User: What is the target?

Advisor: It is YoeB, an endoribonuclease from Ligilactobacillus.

User: The binder is a nanobody, numbered sequentially along its chain. Where does it sit?
Target: MKLNVTFTTNAWNQMTEVIRTDKRMAKQVIKLIDDTVRNPFSGLGKPEPLKMELQGFWSKRVDKKNRMVYRVTSEAIEIIAIKGHYE
Starting binder: QVQLVESGGGLVQAGASLRLSCAASGSIYSYPFYAMGWYRQAPGKQRELVAAIISPVNVINYADSVKGRFTISRDRAKNMVYLQMNSLKPEDTAVYYCNFHRIDDAEEKDSWGQGTQVTVSS

Predicted complex (target, then binder):
């Protein structure tokens, strides 16, 4: 089964900033997204379901400070955020 | 740091309405993904989720016991979250807590208010 990849506007803005300012992080995020299409709930980045009121969302670790937060639908892997803070 | 202050609790008769408010510190907007909501805890029971709004996606979750009676809402300009509680029952009696749940430094973290008492008499 092949899932599309979608970005929220927020996640896309984060991704474009990371591409401009941090090539290493950009490569890591791309690697995680590629893996997530094949392995939505396993694989790279220590995938974890989020807890409490955030149930239904998943994360994979990008680095020490950041997780890629995503949701899996019947049609897509929806990327919600890739950095922990805007600043 | 995020600080949360609840208000609007009180003693009411069964069938009445109350509106709870939660004022949050302005730092919540530095998080690109989070939930804000309400939990409650009755004496001798565990704290339970009542309602939550997840940002930036449009997801609102309610406990089954309050669906159709309670409505959560948010005023982003005022940095406020509200819980409209209609058709109150004695079983809704509890301390109600505002909650801010987010990911910070790759860890899930919570901030809690001090709570506001809601008492519903028969």
């Amino acid at each position: 089964m092949k899932l599309n990849v979608t970005f929220t506007t927020n996640a896309w803005n984060q991704m474009t900033e990371v591409i401009r300012t941090d090539k290493r992080m950009a490569k890591q995020v791309i690697k995680l997204i590629d893996d997530t299409v094949r392995n939505p709930f396993s694989g790279l980045g220590k995938p974890e379901p989020l807890k409490m009121e955030l149930q239904g969302f998943w994360s994979k670790r990008v680095d020490k400070k950041n997780r890629m937060v995503y949701r899996v639908t019947s049609e897509a892997i929806e990327i919600i955020a890739i950095k922990g803070h805007y600043e | 740091q995020v600080q949360l202050v609840e208000s609007g609790g009180g003693l009411v008769q069964a069938g009445a309405s109350l509106r709870l408010s939660c004022a949050a510190s302005g730092s919540i907007y530095s998080y690109p993904f989070y939930a804000m909501g309400w939990y409650r805890q009755a004496p001798g029971k565990q704290r339970e989720l009542v309602a939550a709004i997840i940002s930036p996606v449009n997801v609102i979750n309610y406990a089954d016991s309050v669906k159709g009676r309670f409505t959560i809402s948010r005023d982003r300009a005022k940095n406020m979250v509200y819980l409209q509680m209609n058709s109150l029952k004695p079983e809704d009696t509890a301390v109600y807590y505002c909650n801010f749940h987010r990911i910070d430094d790759a860890e899930e973290k919570d901030s809690w208010g001090q709570g506001t008492q809601v008492t519903v008499s028969s």

Advisor: The site includes the target's E48–F57 loop, strand residues V69 and I80, basic R61, K65 and R67, and the K83–Y86 tail. All structures are models, and computation alone decides whether binding rises, falls or holds. Each mutant is compared with the baseline, the best design so far.

User: Binder I54 in CDR2 rests on target L54 and F57, and D110 in CDR3 lies near the target's similarly charged E53. Would I54V with D110E hurt binding?

Advisor: Yes, it's predicted to hurt badly. No reliable pose emerges. Valine offers less surface and glutamate keeps the charge clash, but neither is tested alone.

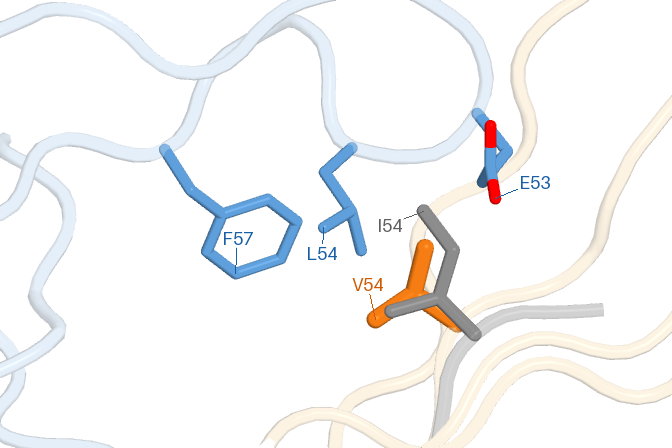
I54V near target L54 and F57, with the old side chain gray, the new one orange and target residues blue. Dashes in these pictures mark polar contacts in a single prediction; some don't hold up in repeat predictions, and the text doesn't count them.

User: In CDR3, H101 lies against target E53 and L54, while A106 touches K65 and hydrogen-bonds to R61 and R67 through its backbone. Does H101D with A106Y weaken binding?

Advisor: Yes, predicted binding is far weaker, with no dependable pose. Aspartate may repel E53, and tyrosine may crowd the basic patch.

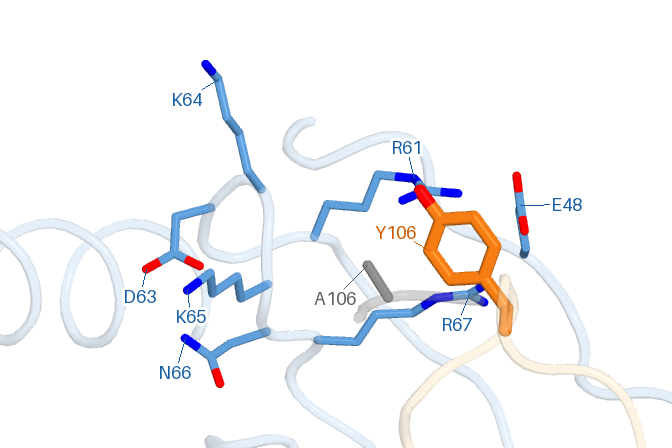
A106Y laid onto the baseline pose, near target R61, K65 and R67.

User: In CDR1, Y31 touches target H85, and F33 nestles among L50, L54, F57, V69 and I80. True or false: Y31L with F33Y binds less tightly.

Advisor: True, and by a lot in the prediction. Its placement is uncertain, though burying a hydroxyl in that greasy pocket could be costly.

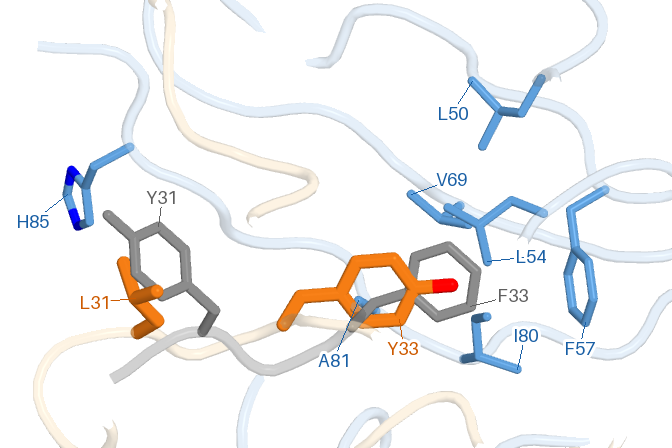
F33Y and Y31L near target L54, F57, V69 and H85.

User: Would F33I in that pocket hurt, together with H101R beside target E53 and L54?

Advisor: No, likely no real effect, so the baseline stays. I33 keeps the pocket contacts except I80, while R101 bonds to target K51's backbone and lies along M52, E53 and L54. Binder S30 and P32 lose Y86, so gains and losses may cancel.

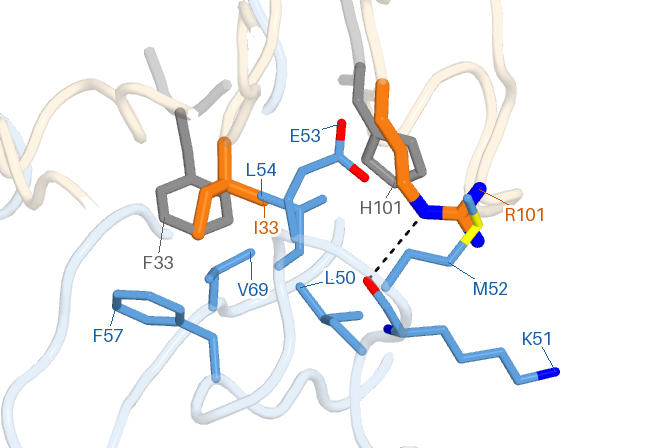
F33I and H101R near target K51, E53, L54 and F57.

User: Binder A52 in CDR2 grazes target E53, and D105 in CDR3 grazes K64 and K65. I wonder whether A52T with D105E makes a weaker binder.

Advisor: Yes, a much weaker one is predicted, without a trustworthy pose. Such faint starting contacts don't explain it.

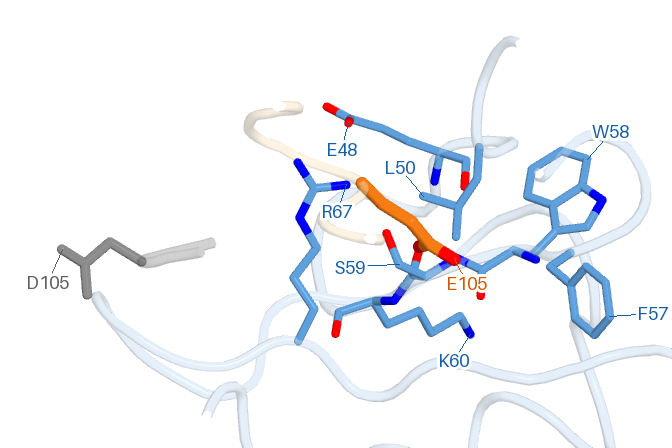
D105E laid onto the baseline pose, with target E48, K60 and R67.

User: Binder F33 and I54 both touch target L54 and F57. True or false: F33T with I54K binds less tightly.

Advisor: True, far less tightly by prediction, and no convincing pose forms. Threonine may underfill the pocket, while lysine brings charge to a nonpolar surface.

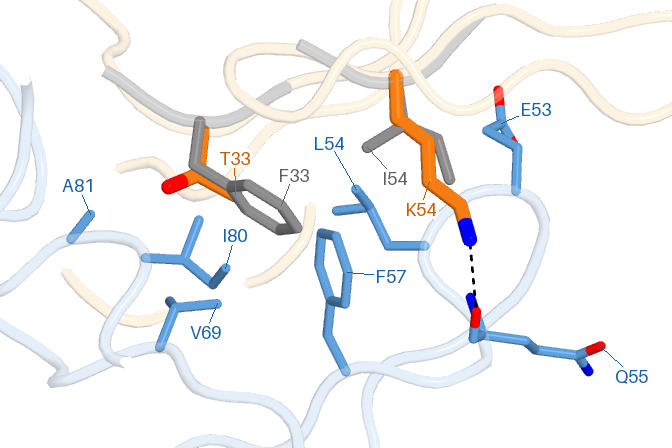
F33T and I54K near target L54, F57 and V69.

User: Would I54T, on target L54 and F57, hurt when paired with A106G at the basic patch?

Advisor: No, it should help, actually, and both mutations enter the baseline. T54 keeps those contacts, though F33 loses L50. G106 retains the bonds to R61 and R67 and adds a backbone-to-backbone bond with K65. Dropping the methyl may let the loop settle closer, although the credit can't be split.

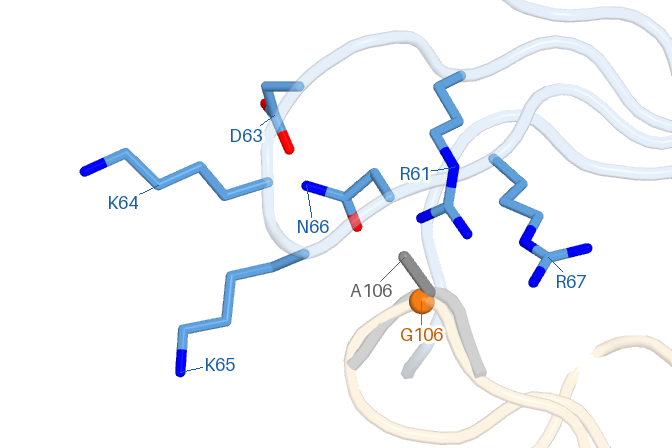
A106G near target R61, K65 and R67.

User: Binder P32 in CDR1 touches target A81, G84, H85 and Y86, and V57 in CDR2 touches F57 and I80. Does P32H with V57L weaken binding?

Advisor: Not weaker; stronger, the model says, so both are kept. H32 hydrogen-bonds to target N10, Q14 and the backbone of G84, H85 and Y86. L57 holds valine's contacts, while T54 loses its own. Histidine can donate hydrogen bonds where proline cannot, which plausibly contributes.

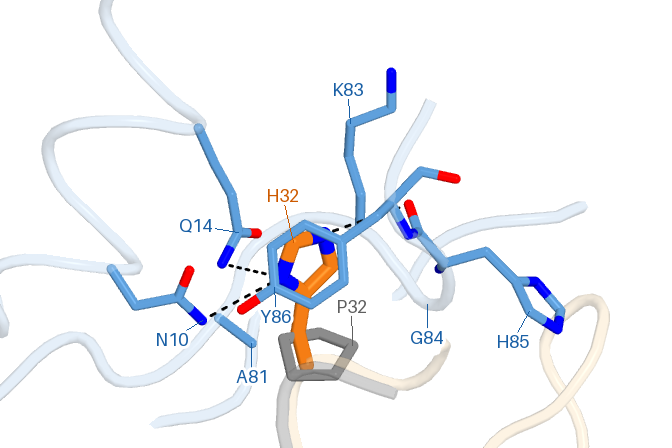
P32H near target N10, Q14 and K83–Y86.

User: F33 occupies the pocket, while in CDR3 N99 brushes target E53 and I103 touches L50. True or false: F33R, N99R and I103T together bind less tightly.

Advisor: True; predicted binding falls sharply, leaving no credible pose. Burying arginine in the nonpolar pocket is one likely cost.

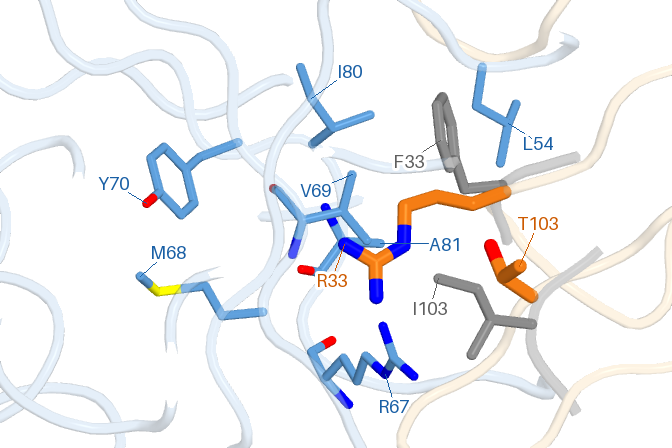
F33R and I103T laid onto the baseline pose, near target L54, R67 and V69.

User: N99 skims target E53, D105 skims K64 and K65, and D110 sets its negative charge near E53. Would N99S, D105E and D110Q hurt?

Advisor: No, they're expected to help, and all join the baseline. S99, Q110 and now H101 hydrogen-bond to E53, and E105 rests on K65. Trading repulsion for hydrogen bonds probably matters. D105E being acceptable here casts some suspicion on its earlier partner, A52T.

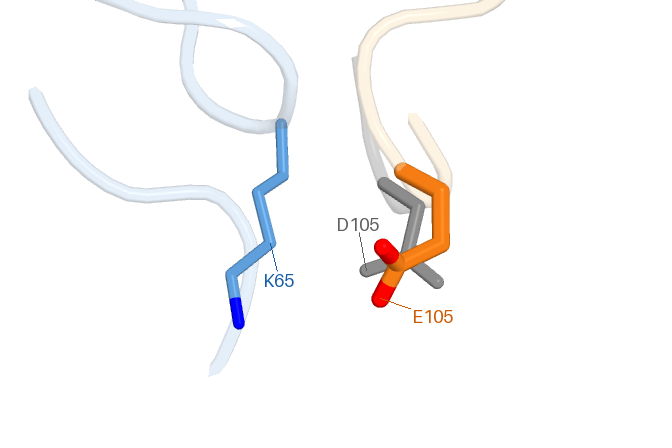
D105E beside target K65.

User: H32 bonds to target N10, Q14 and the tail, G106 to the basic patch, and Q110 to E53. Do H32G, G106A and Q110D make a weaker binder?

Advisor: Yes, far weaker in the model. G32 has only a backbone bond to N10, A106 loses R61, and D110 restores the charge clash, while S99 releases E53. Each region suffers, so the blame may be shared.

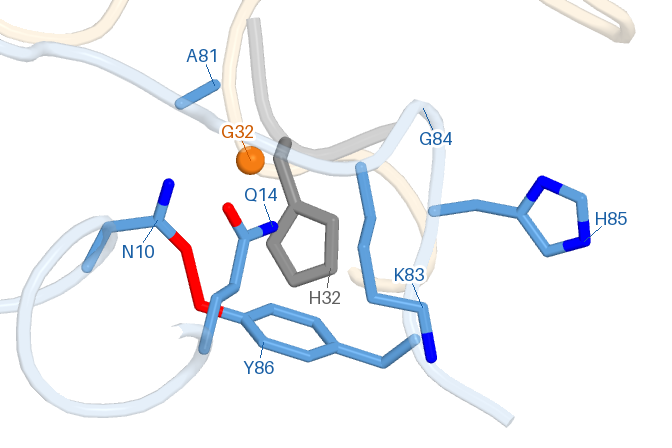
H32G near target N10, Q14 and K83–Y86.

User: A35 in CDR1 touches target E53 and L54, and G106's backbone holds R61, K65 and R67. True or false: A35S with G106Y binds less tightly.

Advisor: True, with a large predicted drop. The binder shifts: S35 loses L54, Y106 meets target N66 and G84 instead, and binder S30 and Y31 leave the tail. Tyrosine may not fit where glycine sat.

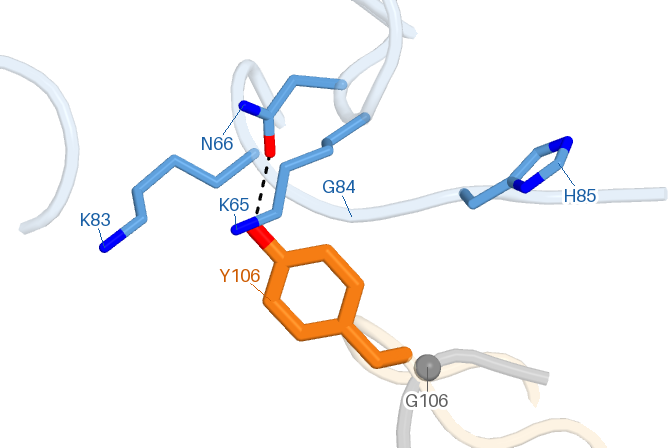
G106Y near target K65, N66 and G84, with the baseline binder laid onto the new pose.

User: In CDR1, Y31 touches target H85 and Y34 hardly reaches L54. Would Y31F and Y34W hurt, along with G106S at the basic patch?

Advisor: Yes, they're predicted to hurt greatly. The aromatics keep the same contacts, but S106 bonds only to R67, and neighboring E107 loses its salt bridge to R61. That suggests even a small side chain disturbs this loop.

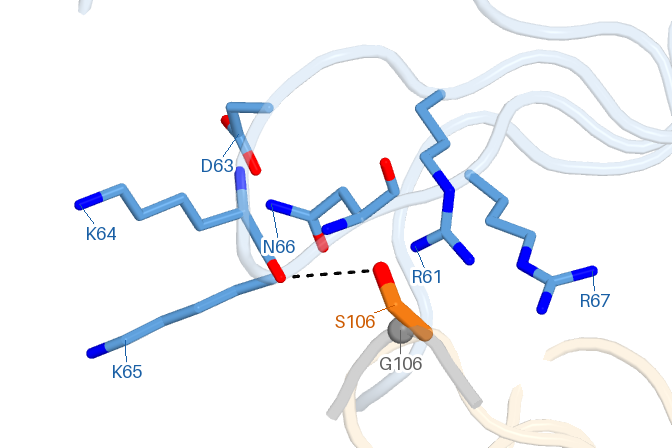
G106S near target R61, K65 and R67.

User: Binder N61 in CDR2 lightly touches target E53 and Q55. Does N61S weaken binding when combined with G106D, where the backbone holds the basic patch?

Advisor: Yes, computed binding is much weaker. S61 makes no lasting contact, D106 keeps only the R67 bond, and E107 loses its salt bridges to target R61 and R67. Backbone fit seems to outweigh complementary charge here.

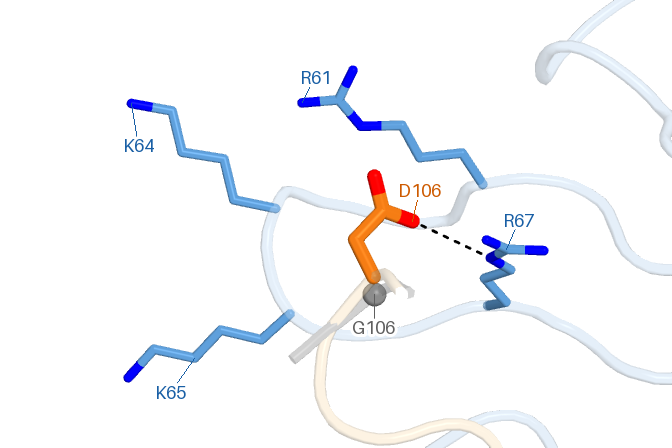
G106D near target R61, K65 and R67.

User: H32 bonds to target N10, Q14 and the tail, while H101 bonds to E53 and touches L54. True or false: H32S with H101L binds less tightly.

Advisor: True, as predicted binding goes down. S32 still bonds to Q14 and the tail's backbone but loses N10 and H85. L101 keeps the packing but cannot hydrogen-bond to E53. Either loss could contribute.

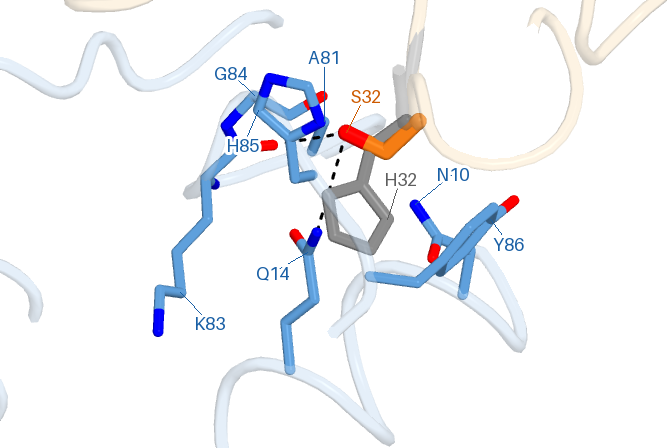
H32S near target N10, Q14 and K83–Y86.

User: Binder L57 lies on target F57 and I80, and E107 in CDR3 forms salt bridges with R61 and R67. Would L57R with E107D hurt?

Advisor: Yes, it's predicted to hurt severely. R57 trades its nonpolar contacts for a salt bridge with target E78, close to positively charged R71. D107, probably too short, scarcely reaches R67, and H32 loses Q14.

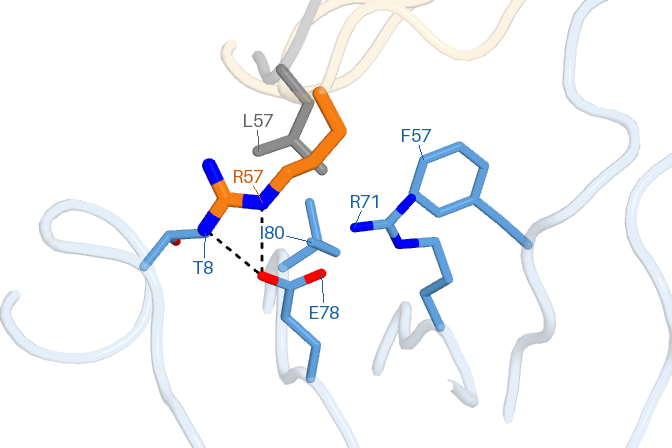
L57R near target F57, R71, E78 and I80.

User: Which design comes out best?

Advisor: The one carrying P32H, I54T, V57L, N99S, D105E, A106G and D110Q. Its interface is modelled with confidence, and its predicted binding is far better than the start's.
Final binder: QVQLVESGGGLVQAGASLRLSCAASGSIYSYHFYAMGWYRQAPGKQRELVAAITSPLNVINYADSVKGRFTISRDRAKNMVYLQMNSLKPEDTAVYYCSFHRIDEGEEKQSWGQGTQVTVSS

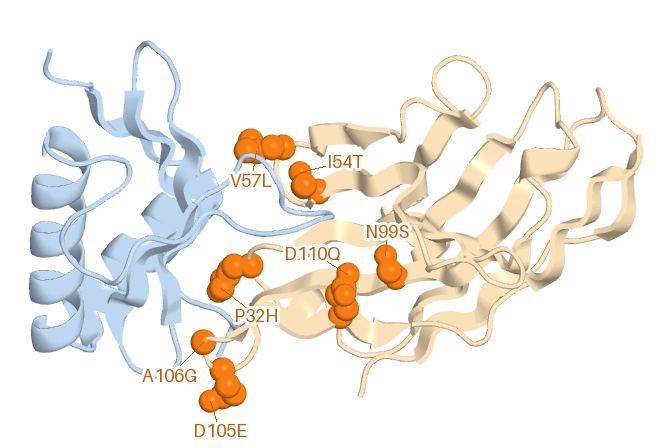
The final complex, with the target pale blue, the binder pale orange and side chains differing from the start as orange spheres.

User: What does this target want from a binder?

Advisor: The predictions favor nonpolar side chains at binder positions 33 and 57, covering target L54, F57, V69 and I80, and histidine at 32, linking N10 and Q14 to the tail. Target E53 suits hydrogen-bond donors such as S99, H101, Q110 and the framework's Y39. The basic patch suits glycine at 106, bonding through its backbone, followed by a glutamate long enough to reach R61 and R67.

They disfavor acids near E53, polar or charged groups at 33, arginine at 57 and side chains at 106. Since every mutation came with others, these preferences remain inferences.